Tuning an antibody against a Cro/CI family transcriptional regulator

The starting design is an antibody Fv that sits across helices and neighboring loops of its target, a Cro/CI family transcriptional regulator, and touches it with both chains. All structures and outcomes described here are computed predictions, not laboratory measurements.

Target sequence: MRNNLKYYRELRGLTTRELAKRSRVSQAHIVFIEQEKRAPTIPIARRIAKALDCELDEIFPEEYEHLKI

Starting design: VH: EVQLVESGGGLVQPGGSLRLSCAASGFTVSSYDMNWVRQAPGKGLEWVANILGASGATYYVDSVRGRFTISRDNAKNSLYLQMNSLRAEDTAVYYCARPSGDARGRNVFPFEYWGQGTLVTVSS VL: DIQMTQSPSTLSASVGDRVTITCRASQSVSSYVAWYQQKPRKAPKLLIYKASNLQSGVPSRFSGSGSGTEFTLTISSLQPDDFATYYCQQYIPPPFTFGGGTKVEIK

The two are predicted to dock like this:
Amino acid sequence: MRNNLKYYRELRGLTTRELAKRSRVSQAHIVFIEQEKRAPTIPIARRIAKALDCELDEIFPEEYEHLKI
Amino acid sequence: EVQLVESGGGLVQPGGSLRLSCAASGFTVSSYDMNWVRQAPGKGLEWVANILGASGATYYVDSVRGRFTISRDNAKNSLYLQMNSLRAEDTAVYYCARPSGDARGRNVFPFEYWGQGTLVTVSS
Amino acid sequence: DIQMTQSPSTLSASVGDRVTITCRASQSVSSYVAWYQQKPRKAPKLLIYKASNLQSGVPSRFSGSGSGTEFTLTISSLQPDDFATYYCQQYIPPPFTFGGGTKVEIK
């Protein structure tokens, strides 16, 4: 549930709307993940990491540490 | 050659203000996530604040939030720390620090480049 | 905030000794730990990044390991230049917290 999504999104200079467009994940879903109200599924987490050009374990160090795509 | 030179430290009374400067050379300040790290005399390192290169977003350690403001001036290629409402526990050497990689789509990096530090003493 | 607990706080050793310093994170930081060396009145020097990668120009006697919450810095054969204070740091969310430091002294 804890994650670094907001930090890495801001590291890349993206708004939640811009990340939503690039990741094909709804803006509302991204906001819930950033507020730590919702853990993403593995496919959603991978789309977000790809859109940010980040490793999964940078954004989700507790949930997806062993998944490196 | 990358260089960072801090200035603006000095003696100040509690409740006072100081502005620290970090003059950067060999790179463009806005291309990197710039940081302030402090070290109280005889104590360990404490990260204080950063400003992200791409977004300009700022982050602070809780003990300074609302009192300190990090900023940059691209024309002067400089990083600043405005310190208000200073307390005795803010007494430290203040370093500016730059990560290894630039902000353009690389992963986060630890601090490869450091200035020499500037001493801030908050004392009655 | 992620706390970094470093041990020991002080370590006495002789030249040639194998030295191990440990750092524990209060929650997983994956592999995003750095190690720094600091000598009196000097700025810290980066030794290790991403837990195990040796920074350019750092002697190969330094090595790092760990993932998740447990990390180590090892000096395989201590040299006179290595008497200094060492800090771990997590660097994947702010605040980028440091460990309390380990002072390596001459025995």

Residues are numbered sequentially along each chain. The heavy-chain CDR-H2 loop covers the target's Tyr7, Glu10 and Leu11, while CDR-H3 reaches its Tyr8 and Arg12. The light-chain CDR-L1 loop lies along a largely acidic surface, meeting the target's Asp57, Glu58, Pro61 and Glu65 as well as Arg2. CDR-L3 rests on the target's Asn4, Tyr7 and Pro61. Each mutant is made from the best design so far, the parent, and compared with it.

The first change is heavy-chain Ser55His. The serine lies against the target's Glu10 and hydrogen-bonds to its backbone. The mutant is predicted to bind about as well as the parent, which stays. Histidine gives up Glu10 and leans on the target's Gly13, perhaps an even trade.

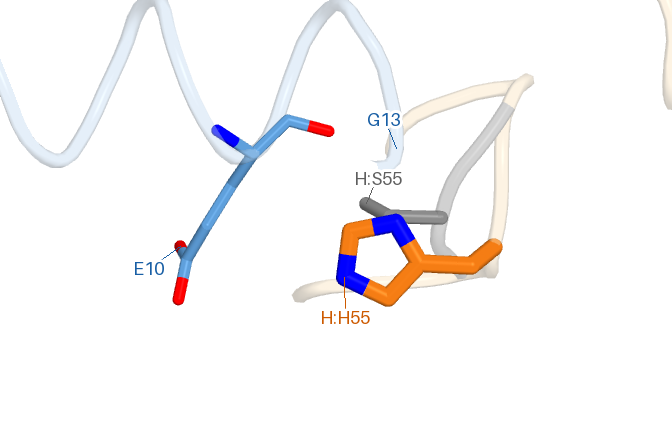
Heavy-chain Ser55His, with the old side chain in gray, the new one in orange and the target's Glu10 and Gly13 in blue. Dashes in these pictures mark polar contacts in a single prediction; the description keeps to bonds found in a majority of the models.

Light-chain Pro94Arg replaces a CDR-L3 proline that rests on the target's Tyr7. The predicted effect on binding is strongly negative, and the change is dropped. The mutant cannot be placed reliably on the target, so its contacts are unknown. A long, charged side chain may be a poor substitute for a compact ring here.

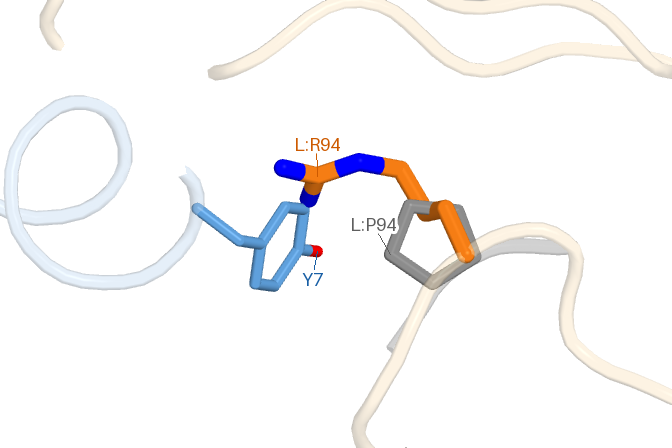
Light-chain Pro94Arg, overlaid on the parent's pose beside the target's Tyr7.

Light-chain Ser28Leu alters a CDR-L1 serine that hydrogen-bonds to the target's Glu65 and the backbone of its Pro61. This is predicted to be a far better binder, and it becomes the parent. Leucine nestles against the target's Pro61, Glu62 and Glu65, and heavy-chain Val108 gains contact with the target's Glu58. Covering a proline ring and the carbon stems of glutamates is probably worth more than hydrogen bonds that water can also supply.

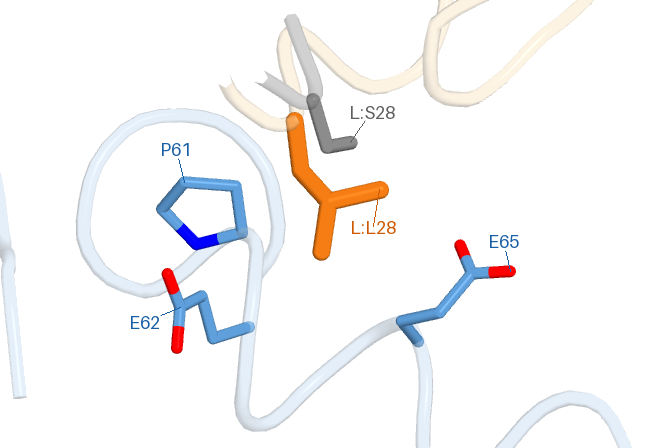
Light-chain Ser28Leu with the target's Pro61, Glu62 and Glu65.

Heavy-chain Ser55Asn revisits the serine bonded to the backbone of the target's Glu10. If it is introduced, binding is expected to weaken, so serine stays. Asparagine keeps the bond and adds contact with the target's Gly13, so the contacts do not explain the loss.

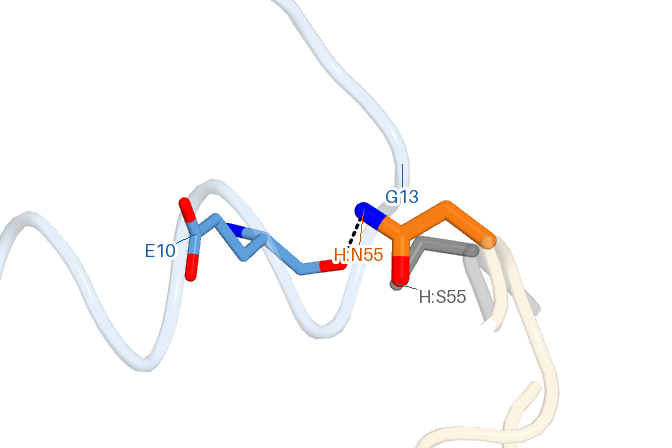
Heavy-chain Ser55Asn with the target's Glu10 and Gly13.

Heavy-chain Tyr59Phe takes the hydroxyl off a CDR-H2 tyrosine that lies against the target's Tyr7 and hydrogen-bonds to its Glu10. The mutant is predicted to bind less tightly than the parent and is set aside. The ring still meets Tyr7, but the bond to Glu10 is gone, as is one from the heavy-chain Gly105 backbone to the target's Arg12. The hydroxyl appears to matter as a partner for the acid.

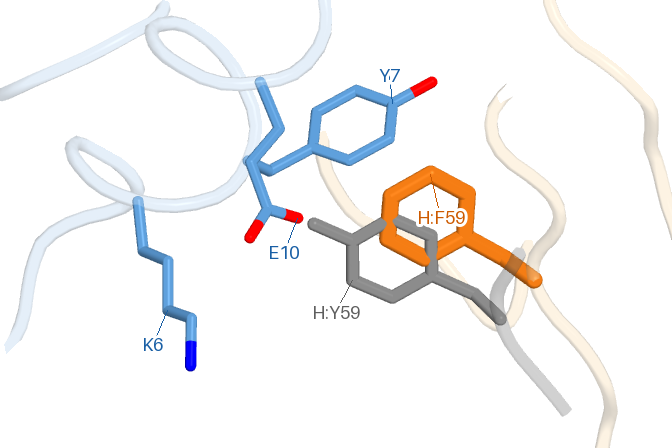
Heavy-chain Tyr59Phe with the target's Lys6, Tyr7 and Glu10.

Heavy-chain Leu52Trp enlarges a CDR-H2 residue that touches the target's Tyr7, Glu10 and Leu11. The computed effect on binding is strongly negative, and leucine stays. Tryptophan holds on to Leu11 alone, adding a hydrogen bond to its backbone, and heavy-chain Ala57 loses the target's Glu10. The indole is probably too bulky to let the loop sit flush on the helix.

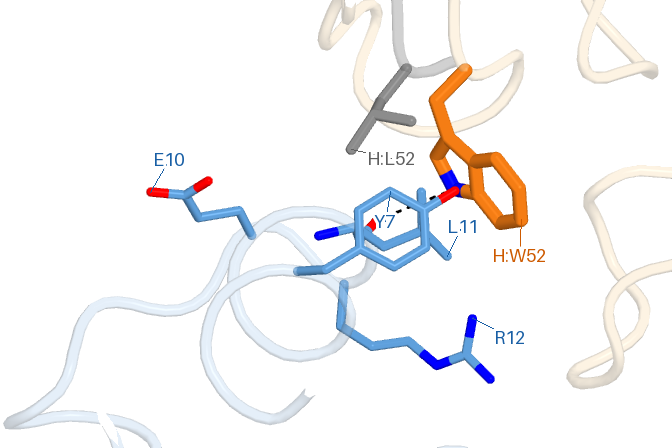
Heavy-chain Leu52Trp with the target's Tyr7, Glu10, Leu11 and Arg12.

Heavy-chain Asn50Glu changes a CDR-H2 residue that only grazes the target's Tyr7 in this parent. Predicted binding is on par with the parent, and the change is not kept. Glutamate forms a hydrogen bond to Tyr7, but the cost of stripping water from a charge may cancel the gain.

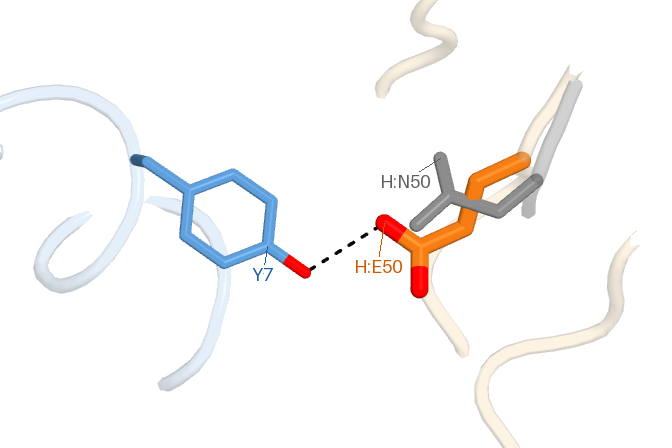
Heavy-chain Asn50Glu with the target's Tyr7.

Heavy-chain Tyr59Leu removes both the ring that meets the target's Tyr7 and the hydroxyl that bonds to its Glu10. With this change, binding is expected to suffer badly, so tyrosine stays. Leucine hardly reaches Tyr7, and heavy-chain Leu52, Ala57 and Gly105 lose their contacts with the target's Tyr7, Glu10 and Arg12, respectively. A new bond from the light-chain Leu28 backbone to the target's Arg2 does not compensate. Since phenylalanine costs less, the ring seems to count as well as the hydroxyl.

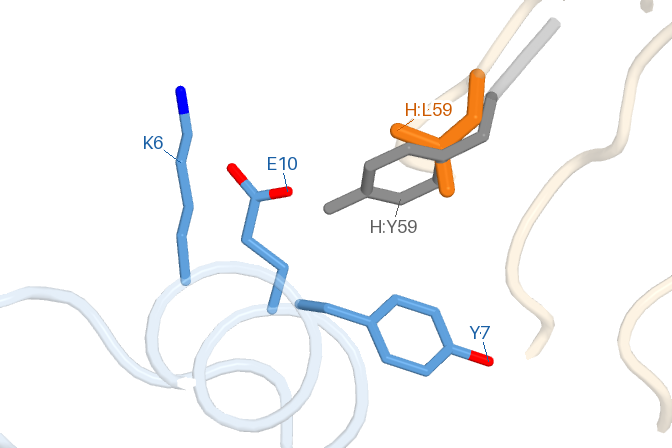
Heavy-chain Tyr59Leu with the target's Lys6, Tyr7 and Glu10.

Heavy-chain Ala54Asp puts an acid in CDR-H2 where alanine brushes the target's Leu11 and Arg12. The mutant is predicted to bind more weakly than the parent and is dropped. Aspartate only skims Leu11 and makes no salt bridge with Arg12, so the cost may come from an unpartnered charge.

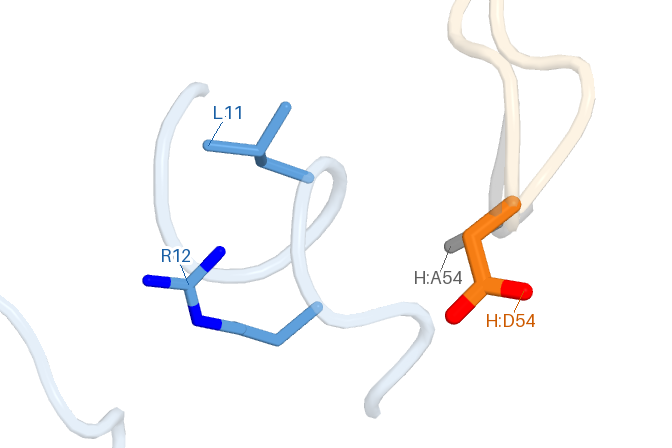
Heavy-chain Ala54Asp with the target's Leu11 and Arg12.

Light-chain Leu28Phe replaces the leucine lying on the target's Pro61, Glu62 and Glu65. The modelled effect on binding is negative, and leucine stays. Phenylalanine keeps Pro61 and Glu65 but loses Glu62, suggesting that a flat ring fits this patch less well than a branched side chain.

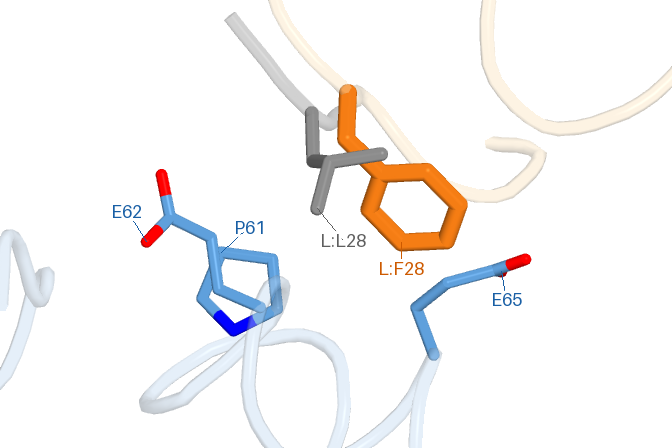
Light-chain Leu28Phe with the target's Pro61, Glu62 and Glu65.

Light-chain Tyr32Asn shrinks a CDR-L1 residue that covers the target's Asp57 and Glu58 and hydrogen-bonds to the former. This is predicted to be a better binder, and it becomes the parent. Asparagine itself only brushes the target's Tyr8, but light-chain Lys50 now forms a salt bridge with the target's Glu58. Light-chain Ile92 gains contact with the target's Tyr7, and the light-chain Leu28 backbone bonds to its Arg2. Meanwhile, heavy-chain Gly105 and Val108 lose their hold on the target's Arg12, Tyr8 and Glu58. Removing the ring plausibly helps by letting the lysine reach the acid.

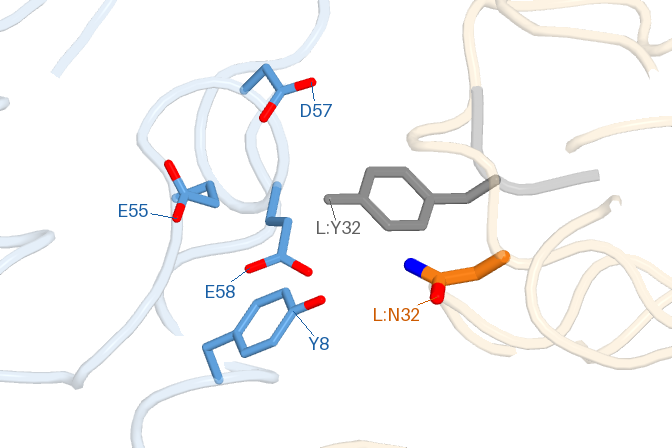
Light-chain Tyr32Asn with the target's Tyr8, Glu55, Asp57 and Glu58.

Light-chain Pro93Ile swaps a CDR-L3 proline that sits against the target's Asn4. If it is introduced, binding is expected to improve, and this mutant becomes the parent. Isoleucine touches both Asn4 and Tyr7 of the target. Light-chain Ile92 trades its packing against the target's Tyr7 and Tyr8 for contact with Glu58 and a bond from its own backbone to Tyr8, and light-chain Asn32 now hydrogen-bonds to that same glutamate. Added nonpolar contact and a resettled loop may both contribute.

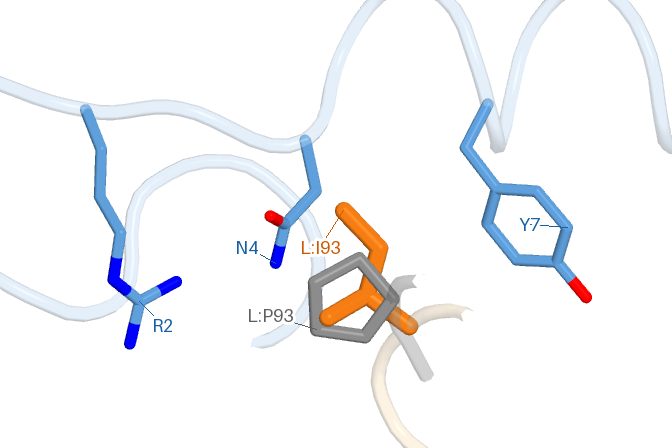
Light-chain Pro93Ile with the target's Arg2, Asn4 and Tyr7.

Heavy-chain Phe109Leu changes a CDR-H3 residue with no lasting contact with the target. The mutant is predicted to bind much as the parent does and is not kept. Leucine also stays out of regular contact, which probably explains the indifference.

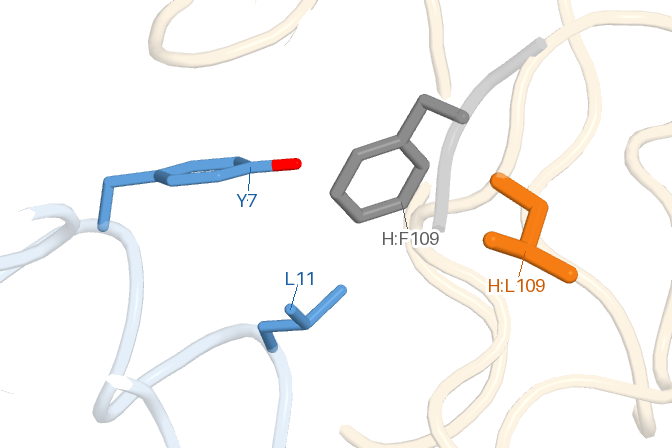
Heavy-chain Phe109Leu with the target's Tyr7 and Leu11.

Light-chain Tyr91Phe removes a hydroxyl from a CDR-L3 residue that just grazes the target's Tyr8. The predicted effect on binding is neutral, and the parent stays. Phenylalanine makes the same glancing contact, so this hydroxyl seems to add little.

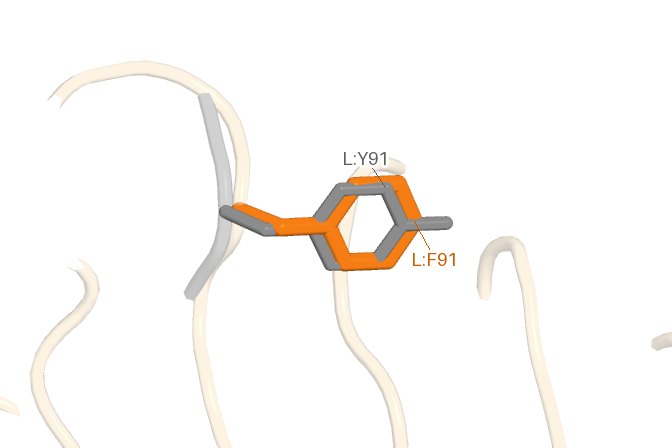
Light-chain Tyr91Phe, with no target residue near enough to draw.

Heavy-chain Arg106Lys replaces a CDR-H3 arginine that, in this parent, lies against the target's Asp53 and forms a salt bridge with it. Expected binding is on par with the parent, so arginine stays. Lysine still touches Asp53 but loses the bridge, while its backbone bonds to the target's Arg12, which may balance the loss.

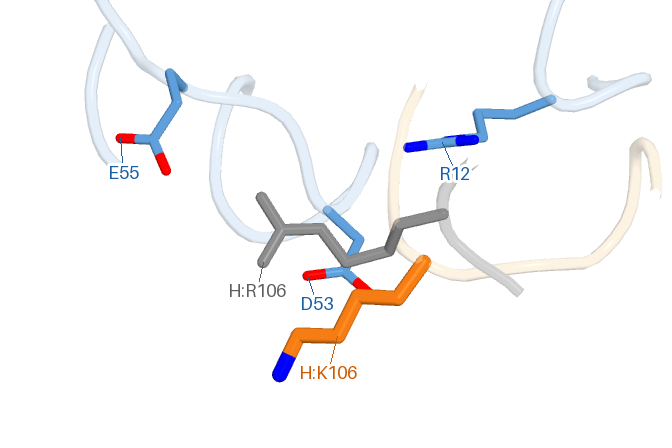
Heavy-chain Arg106Lys with the target's Arg12, Asp53 and Glu55.

Light-chain Ser30Glu alters a CDR-L1 serine that touches and hydrogen-bonds to the target's Asp57. With this change, the prediction is weaker binding, and it is dropped. Glutamate contacts the target's Asp57 and Pro61, but it loses the hydrogen bond and brings two negative charges together. Repulsion is the likely cost.

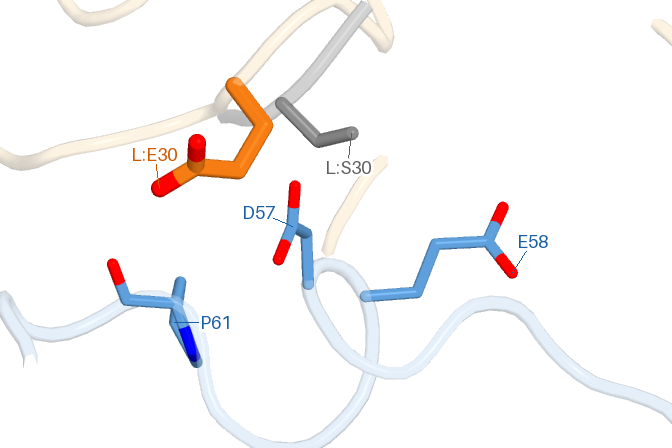
Light-chain Ser30Glu with the target's Asp57, Glu58 and Pro61.

Light-chain Pro94Trp puts a large aromatic where proline meets the target's Tyr7. The mutant is predicted to bind far less tightly than the parent and is set aside. Tryptophan still touches Tyr7, its backbone bonds to the target's Arg2, and heavy-chain Asn50 gains a bond to the target's Tyr7. However, light-chain Ile93 loses that tyrosine, and light-chain Leu28 loses the target's Pro61 and Glu62. Extra bulk, or the loss of proline's rigidity, probably unsettles the light-chain loops.

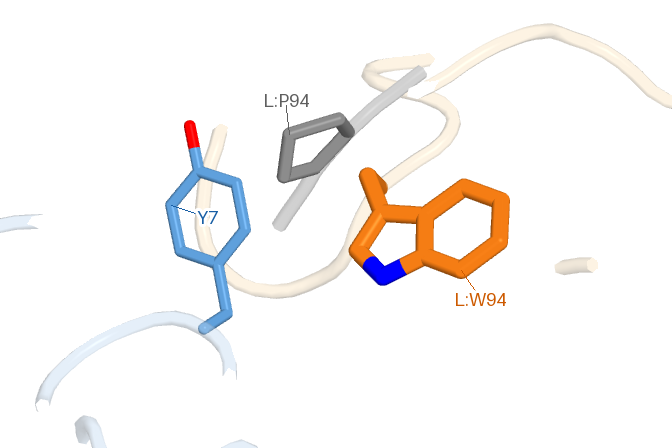
Light-chain Pro94Trp with the target's Tyr7.

Light-chain Pro94Arg comes up again, now in the current parent, where proline still rests on the target's Tyr7. The predicted effect on binding is again strongly negative, and proline stays. No dependable placement emerges to supply contacts, but the result fits a preference for a compact, rigid residue.

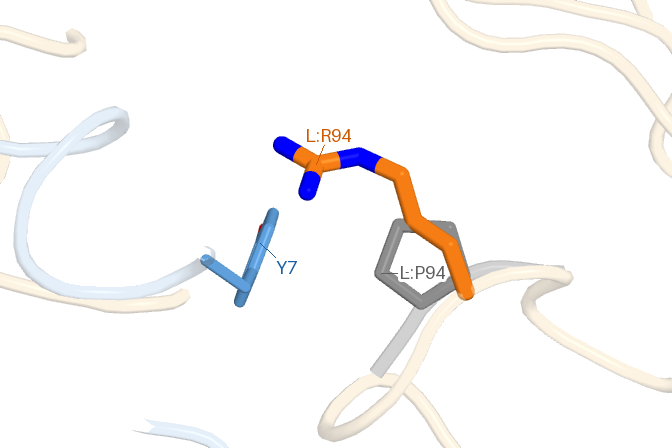
Light-chain Pro94Arg, overlaid on the current parent's pose beside the target's Tyr7.

The best design overall carries light-chain Ser28Leu + Tyr32Asn + Pro93Ile. It is predicted to bind far better than the starting design, and its interface is modelled with confidence.

Final design: VH: EVQLVESGGGLVQPGGSLRLSCAASGFTVSSYDMNWVRQAPGKGLEWVANILGASGATYYVDSVRGRFTISRDNAKNSLYLQMNSLRAEDTAVYYCARPSGDARGRNVFPFEYWGQGTLVTVSS VL: DIQMTQSPSTLSASVGDRVTITCRASQLVSSNVAWYQQKPRKAPKLLIYKASNLQSGVPSRFSGSGSGTEFTLTISSLQPDDFATYYCQQYIIPPFTFGGGTKVEIK

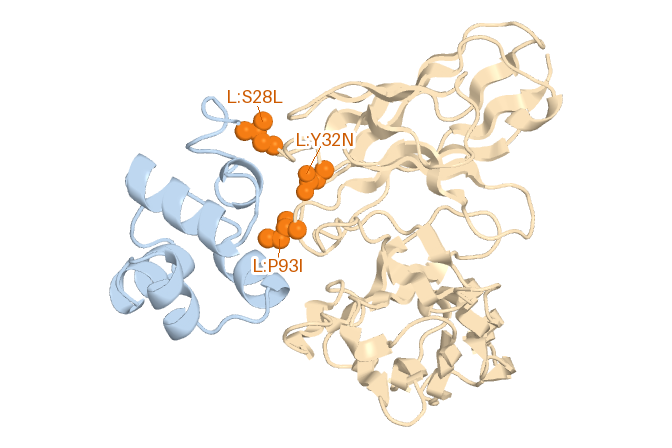
The whole final complex, with the target in pale blue, the binder in pale orange and the side chains that differ from the start as orange spheres.

On the target helix bearing Tyr7, Glu10 and Leu11, the predictions favor a close fit. That means tyrosine at heavy-chain 59, with both ring and hydroxyl, a medium-sized leucine at heavy-chain 52, isoleucine at light-chain 93 and proline at light-chain 94.

Along the target's acidic surface, they favor leucine at light-chain 28 to cover the patch around the target's Pro61, and a small hydrogen-bond donor such as serine at light-chain 30 for its Asp57. Asparagine at light-chain 32 appears to leave room for light-chain Lys50 to pair with the target's Glu58. Either arginine or lysine serves at heavy-chain 106, beside the target's Asp53.

The predictions argue against large side chains at light-chain 94, aromatics in place of the leucines at heavy-chain 52 and light-chain 28, acids at light-chain 30 or heavy-chain 54, and asparagine at heavy-chain 55. They also favor judging a change by what happens to its neighbors, since a new hydrogen bond can come with lost packing elsewhere.